# Nanobody design against sulfurtransferase TusA

Target, TusA from Rhodospirillales: MSEILLDARGLTCPLPVLKANRMLRGLAPGARLRVIATDRASVADFQAFCRETGHALIAFGEEGGTLSFVIRRRQETDAASHSRP

Starting nanobody, numbered sequentially along the chain: QLQLVESGGGLVQAGGSLRLSCTASGSVLFMGWFRQGPGKEREFVAYIFVGVGRLYYADSVKGRFTISRDNAKNTLYLQMNSLKSEDTAVYYCAADYERDGDYYEVWGKGTRVTVSS

Predicted complex (target, then binder):
Amino acid sequence: MSEILLDARGLTCPLPVLKANRMLRGLAPGARLRVIATDRASVADFQAFCRETGHALIAFGEEGGTLSFVIRRRQETDAASHSRP
Amino acid sequence: QLQLVESGGGLVQAGGSLRLSCTASGSVLFMGWFRQGPGKEREFVAYIFVGVGRLYYADSVKGRFTISRDNAKNTLYLQMNSLKSEDTAVYYCAADYERDGDYYEVWGKGTRVTVSS
């Protein structure tokens, strides 16, 4: 399985993003989290969340009132690995 | 380490008001309040997406509670008006704070609010 699922349907903002943040912390760098949600405010929230945290929002879609986001967990050590012996 | 210190809880009659405060140090992504009533699961109350400035409220508290933040003091406030017995709970301040480029969830110890009829 190339991605882990967070089912956040029926949750109002900010709960989908808060739960996503917690799950991403438990994933390896570069791993993918799919979030499904129904609160449309989640679009702006996940865009801002990924911008602020450095996670990549690599996909977004909507079907039948259900929103879907795919987020790739940031690589924690990119800058640190270049700067360490 | 980031620590959250809550204050402002107490006993109040229904219809009354209380103001909770929570002070944090450091850079935070999200900050807000959850509560846990007797025999119930912890539930979302109000939150700020810091930096973006977006505010969020649970439907059960909209129009009665107001969240705000004093950036100079790094202090979050929850003004609770028109309190009901259903608002009786331990209120927890929570934050997602930055450390080493990642955001970690941290919780305060909680402050008890009791609303008597």

All structures, and every gain, loss or tie in binding, were computed rather than measured.

## Binder position 30 and the aromatic face

The first step made F30R, G101K and Y103W in the binder. F30 had packed on target V17 and L18, G101 had a backbone hydrogen bond to target R74, and Y103 had rested on target T53. With these changes, the binder was predicted to bind far less readily. No reliable pose emerged. Placing arginine against nonpolar side chains may have contributed, but no change was tested alone.

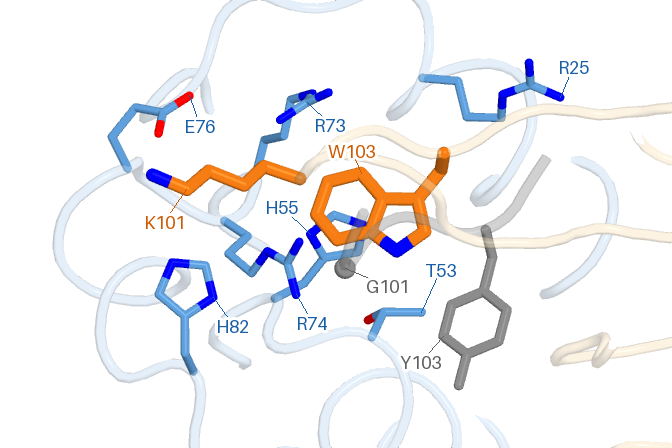
Y103W and G101K near target T53, R74 and E76, with old side chains gray, new ones orange and target residues blue. Each close-up shows one of several predicted models, with close polar atoms joined by dashes; the text goes by what most predictions agree on, which may be fewer bonds.

The next step combined F30L, G51S and V52T. F30 lay against target V17 and L18, G51 had no lasting contact, and V52 grazed target A48 and R51. This set greatly weakened predicted affinity relative to the template, the best design so far. The binder could not be placed with confidence, leaving the cause unexplained.

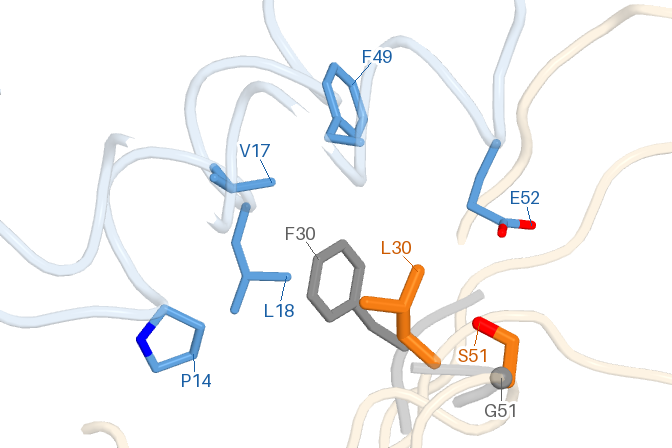
F30L and G51S, laid onto the template's pose, near target V17, L18 and E52.

Y47D, F49K and Y56S replaced three aromatic residues. Y47 had covered target P14 and L18, and binder F49 had met target A48, F49 and E52. Y56 had touched target C13 and P14 while hydrogen bonding to target D45. Introducing the three gave much looser modelled binding. There was no dependable pose, probably because so much nonpolar packing surface went at once.

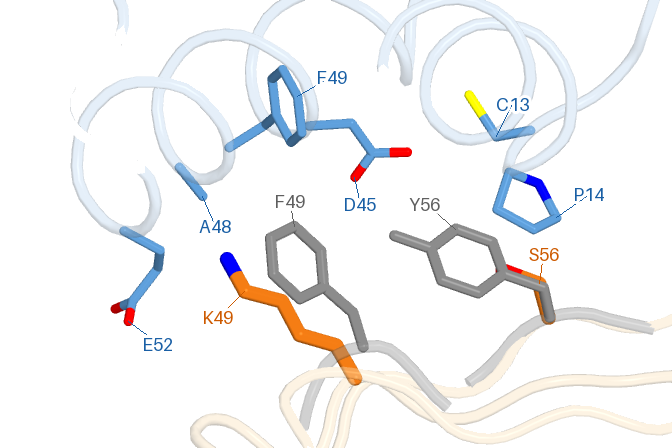
F49K and Y56S, laid onto the template's pose, near target P14, D45 and F49.

F49W enlarged the binder ring facing target A48, F49 and E52, while L55T and R99S altered residues without steady contacts. Predicted affinity was greatly diminished versus the template. No trustworthy pose was found. Tryptophan may have been too bulky, although the other changes could have disturbed the binder's loops.

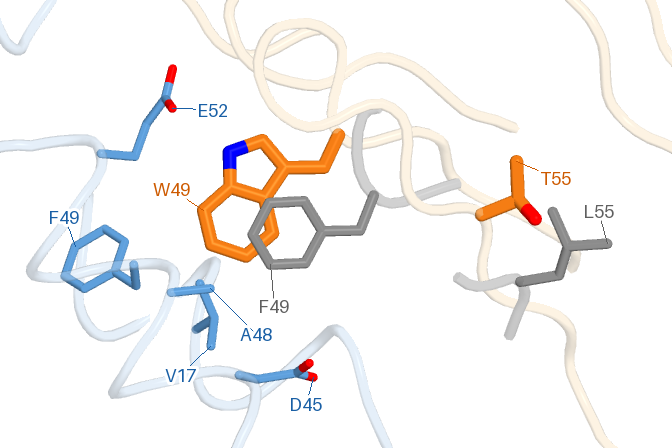
F49W and L55T, with target D45, A48, F49 and E52.

## The target's arginines and the helix bearing E52

Y47F, G101Y and E105D came next. Y47 had touched target P14 and L18, the G101 backbone had bonded to target R74, and E105 had formed a salt bridge with target R22. With all three made, the binder was expected to bind about equally well, and the template was kept. F47 still met target L18, Y101 retained the backbone bond, and D105 paired with target R22 and R25, while binder Y104 left R25. Small gains and losses may have cancelled.

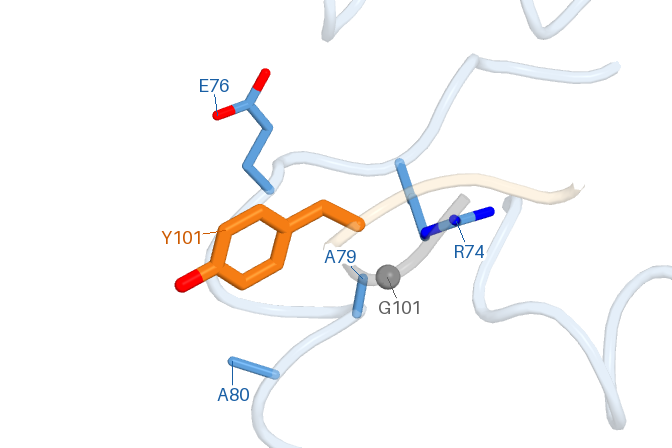
G101Y near target R74, E76 and A79, with the old binder laid onto the new pose.

Another step made L29M, D102W and E105Q. L29 had packed on target F49 and E52. D102, though near target E76, had a salt bridge to target R74, and E105 had one to target R22. The resulting binder was predicted to engage the target far less readily. Its pose was uncertain, and removing two salt bridges together was a plausible cause.

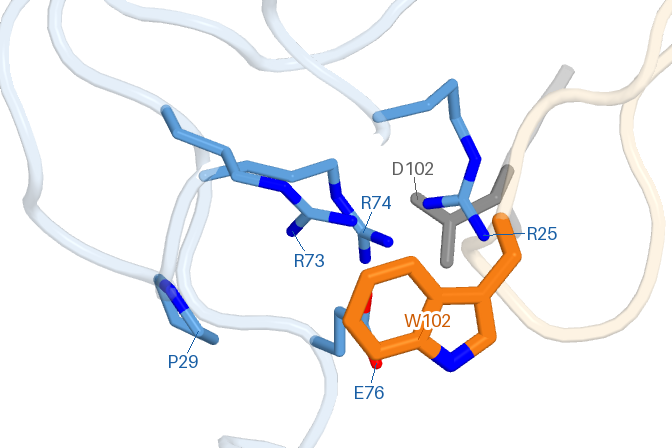
D102W, laid onto the template's pose, near target R73, R74 and E76.

F49M and E98F changed the binder ring lying on target A48, F49 and E52 and a glutamate with no stable partner. The pair weakened computed affinity. M49 kept target A48 and F49 but not E52, and F98 reached target R74. The pose shifted: binder L29 lost its packing, and F30 moved from target V17 to target F49, E52 and T53. A flexible methionine may have anchored this helix less well than a ring.

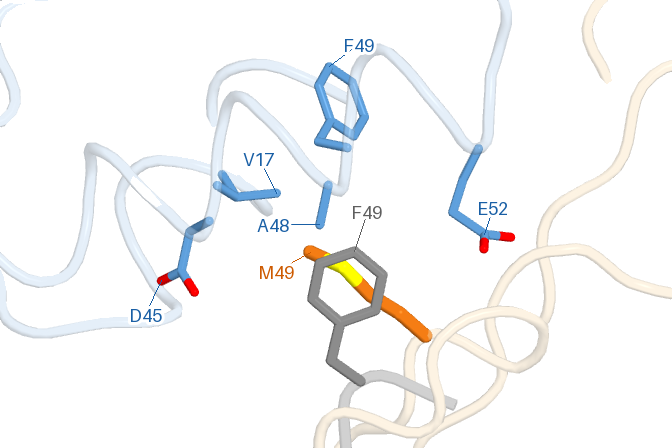
F49M beside target A48, F49 and E52.

L29F, F30M and D96Y followed. L29 had touched target F49 and E52, F30 had touched target V17 and L18, and D96 had hydrogen bonded to target N21. Introducing them gave looser predicted binding. F29 added target T53, while M30 and Y96 both met target L18. The binder moved, gaining hydrogen bonds to target D45 and E52, but these apparently did not offset losing the N21 bond and the packing of binder F34 and F44 on target L15.

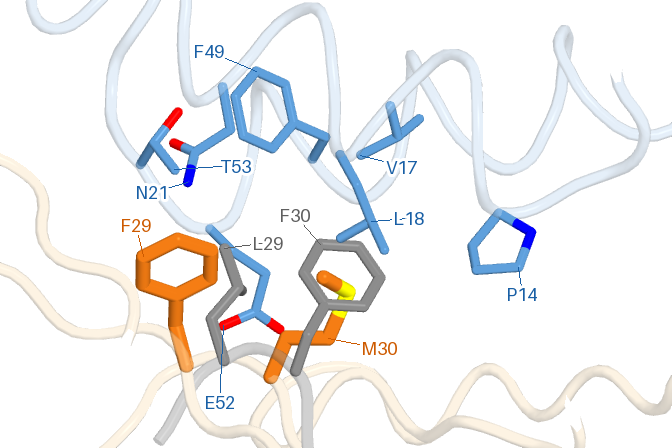
L29F and F30M among target V17, L18, F49, E52 and T53.

## Binder positions 29 and 30 and the long CDR3 loop

The next changes were L29N, F30I and G101L. L29 had rested on target F49 and E52, F30 had rested on target V17 and L18, and G101 had offered only its backbone bond to target R74. Predicted affinity improved over the template, and this design replaced it.

In a shifted pose, N29 hydrogen bonded to the backbone of target E52, and I30 packed on target F49. L101 lay along target R74, Q75 and E76, with a backbone bond to target R73. Binder G51 also bonded to target E52, while D102 lost its salt bridge. The added hydrogen bonds and loop packing probably outweighed the losses, though no single change could be credited.

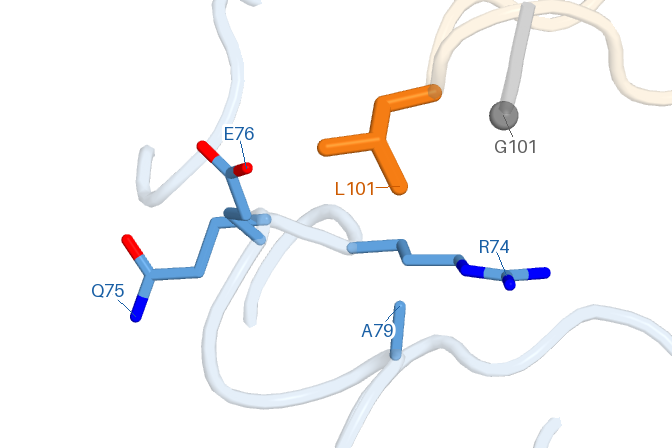
G101L near target R74, Q75 and E76, with the old binder laid onto the new pose.

N29R and L101G then replaced the asparagine bonded to target E52 and the leucine lying along target R74 to E76. With both made, the binder was expected to bind about as well, so the template stayed. R29 bonded to the backbone of target T53, despite the nearby positive charge of target R74, and G101 only brushed target R73. Either the leucine packing mattered little or the arginine made up for it.

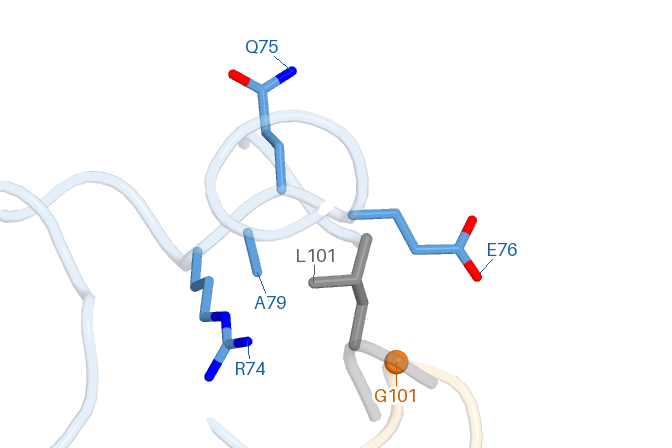
L101G beside target R74, Q75 and E76.

E98R and L101V altered two loop residues. In this template E98 touched target R74, and L101 spanned target R73 to E76. The binder was now predicted to bind more readily, and both changes were carried forward. V101 kept the leucine's contacts and added target P29, and binder D100 gained a backbone bond to target R74. R98 packed on that same arginine despite their like charges, suggesting that the benefit came from how the loop was seated.

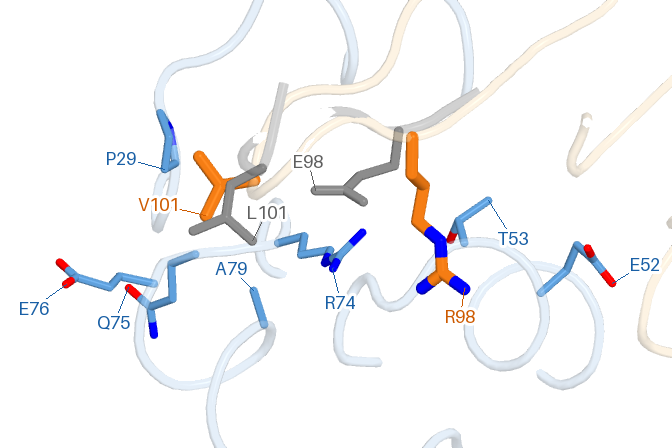
L101V and E98R near target P29, R74, Q75 and E76.

V52Y, V101E and Y104Q were tried together. V52 had packed on target R51 with a backbone bond to target E52, V101 had nestled against target P29, Q75 and E76, and Y104 had skimmed target R25. The set sharply weakened predicted affinity. No credible pose remained. Repulsion between E101 and target E76, or crowding by Y52, could have been responsible.

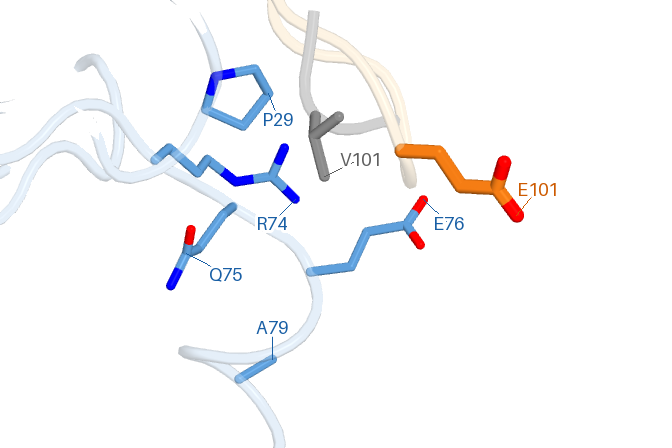
V101E beside target P29, Q75 and E76.

R98F and D100G removed two charges near target R74, which R98 had packed against and D100 had bonded through the backbone. Introducing them gave tighter modelled binding, and this design became the template. F98 packed on target T53, H55 and R74, and G100 kept the backbone bond. Binder Y103 moved from target T53 to hydrogen bond with target N21. Exchanging a repelled charge for a ring likely helped, although F98 had earlier appeared in a losing pair with F49M and was never tested alone.

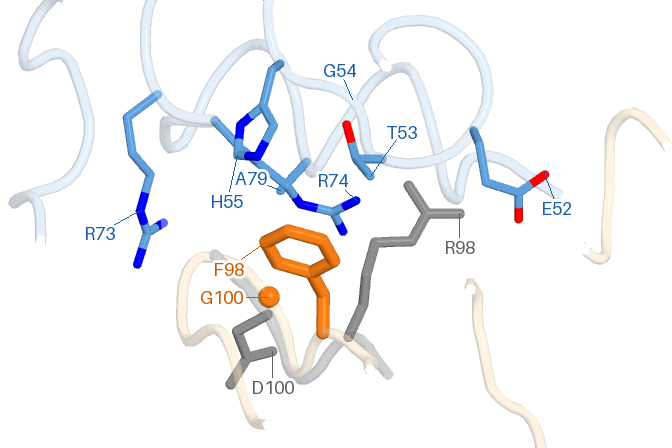
R98F and D100G near target T53, H55 and R74.

## The target surface from D45 to T53

I30R and Y56F came next. I30 had packed on target F49, and Y56 had covered target C13 and P14 while hydrogen bonding to target D45. Computed affinity fell far below that of the template. R30 left target F49 to bond with target N21, and F56 kept its packing but lost the D45 bond. Binder V52 also lost its packing on target R51 and E52. The missing nonpolar contact, the missing hydroxyl or both may have loosened the hold on this helix.

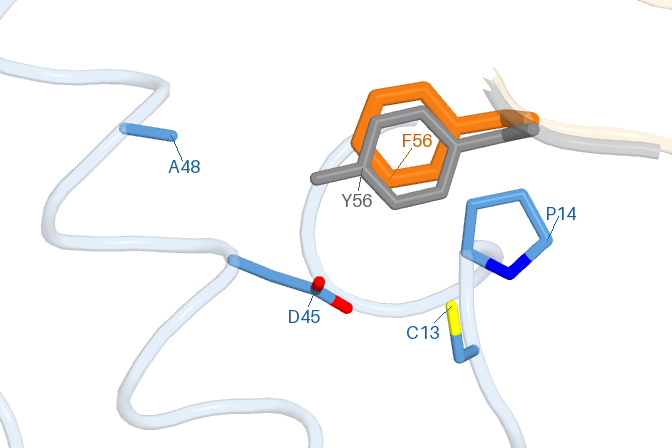
Y56F beside target C13, P14 and D45.

F49Y and Y56I changed the binder ring on target A48, F49 and E52 and the tyrosine on target C13, P14 and D45. With both made, the binder was expected to bind about equally well, and neither was carried forward. I56 touched only target P14, but Y49 kept its packing and hydrogen bonded to target D45, perhaps standing in for the lost hydroxyl. Elsewhere, binder N29 gained a bond to target E52, and E105 lost its salt bridge to target R22.

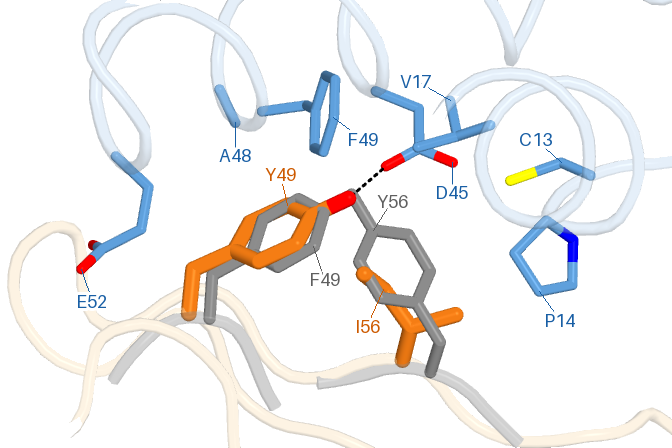
F49Y and Y56I near target P14, D45, A48 and F49.

N29L and I30F restored two starting residues, where N29 had bonded to the backbone of target E52 and I30 had touched target F49. The binder was now predicted to bind far less readily. L29 scarcely reached target E52, and although F30 packed on target F49 and T53, binder G51, V52 and R54 each lost a contact with that helix. This suggested that the asparagine and isoleucine together let the neighbouring loop settle against the target.

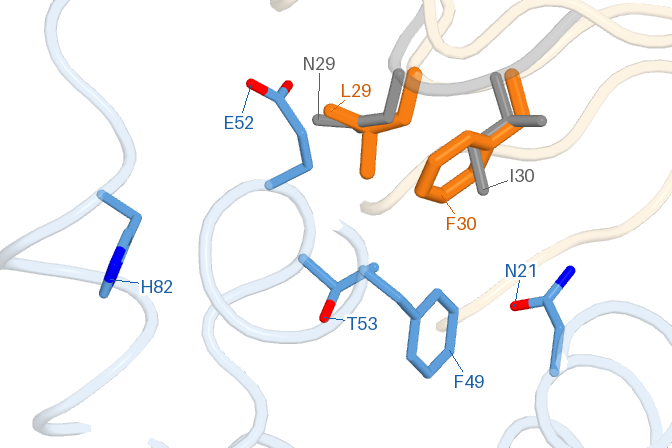
I30F and N29L near target F49, E52 and T53.

## The whole interface

The best design carried L29N, F30I, E98F, D100G and G101V. It was predicted to bind far better than the starting nanobody, with a confidently modelled interface.

Final sequence: QLQLVESGGGLVQAGGSLRLSCTASGSVNIMGWFRQGPGKEREFVAYIFVGVGRLYYADSVKGRFTISRDNAKNTLYLQMNSLKSEDTAVYYCAADYFRGVDYYEVWGKGTRVTVSS

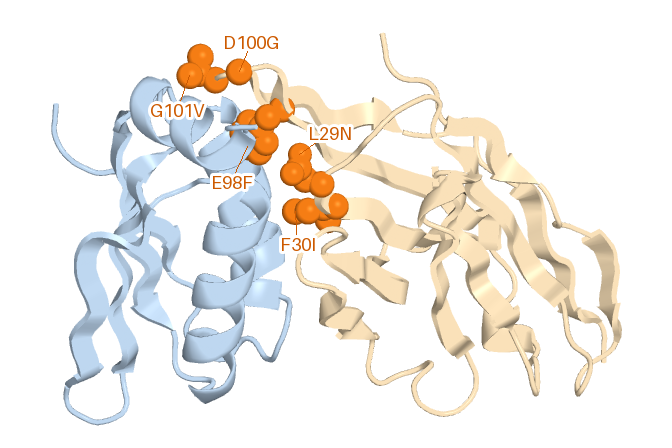
The whole final complex, with the target pale blue, the binder pale orange and side chains that differ from the start as orange spheres.

Along the target helix from D45 to T53, the predictions favored a hydrogen bond donor at binder position 29 paired with isoleucine at 30, phenylalanine or tyrosine at 49, and a tyrosine hydroxyl within reach of target D45. Binder G51 and V52 supplied backbone bonds to target E52, and R54 formed a salt bridge with target D45. The binder rings F44, Y47 and Y56 covered the patch around target P14 and L18.

In the long loop, the predictions favored uncharged residues facing target R73 to E76: phenylalanine at 98, glycine at 100 and valine at 101, the last two making backbone hydrogen bonds. Polar binder residues D96 and Y103 held target N21, and an acidic side chain at 105 paired with target R22 and R25.

Because every change came with others, the cautions are inferences. The predictions disfavored arginine at binder position 30, a return to leucine and phenylalanine at 29 and 30, lysine, methionine or tryptophan at 49, and lysine or glutamate at 101. They also argued against stripping the aromatic face or removing several salt bridges at once.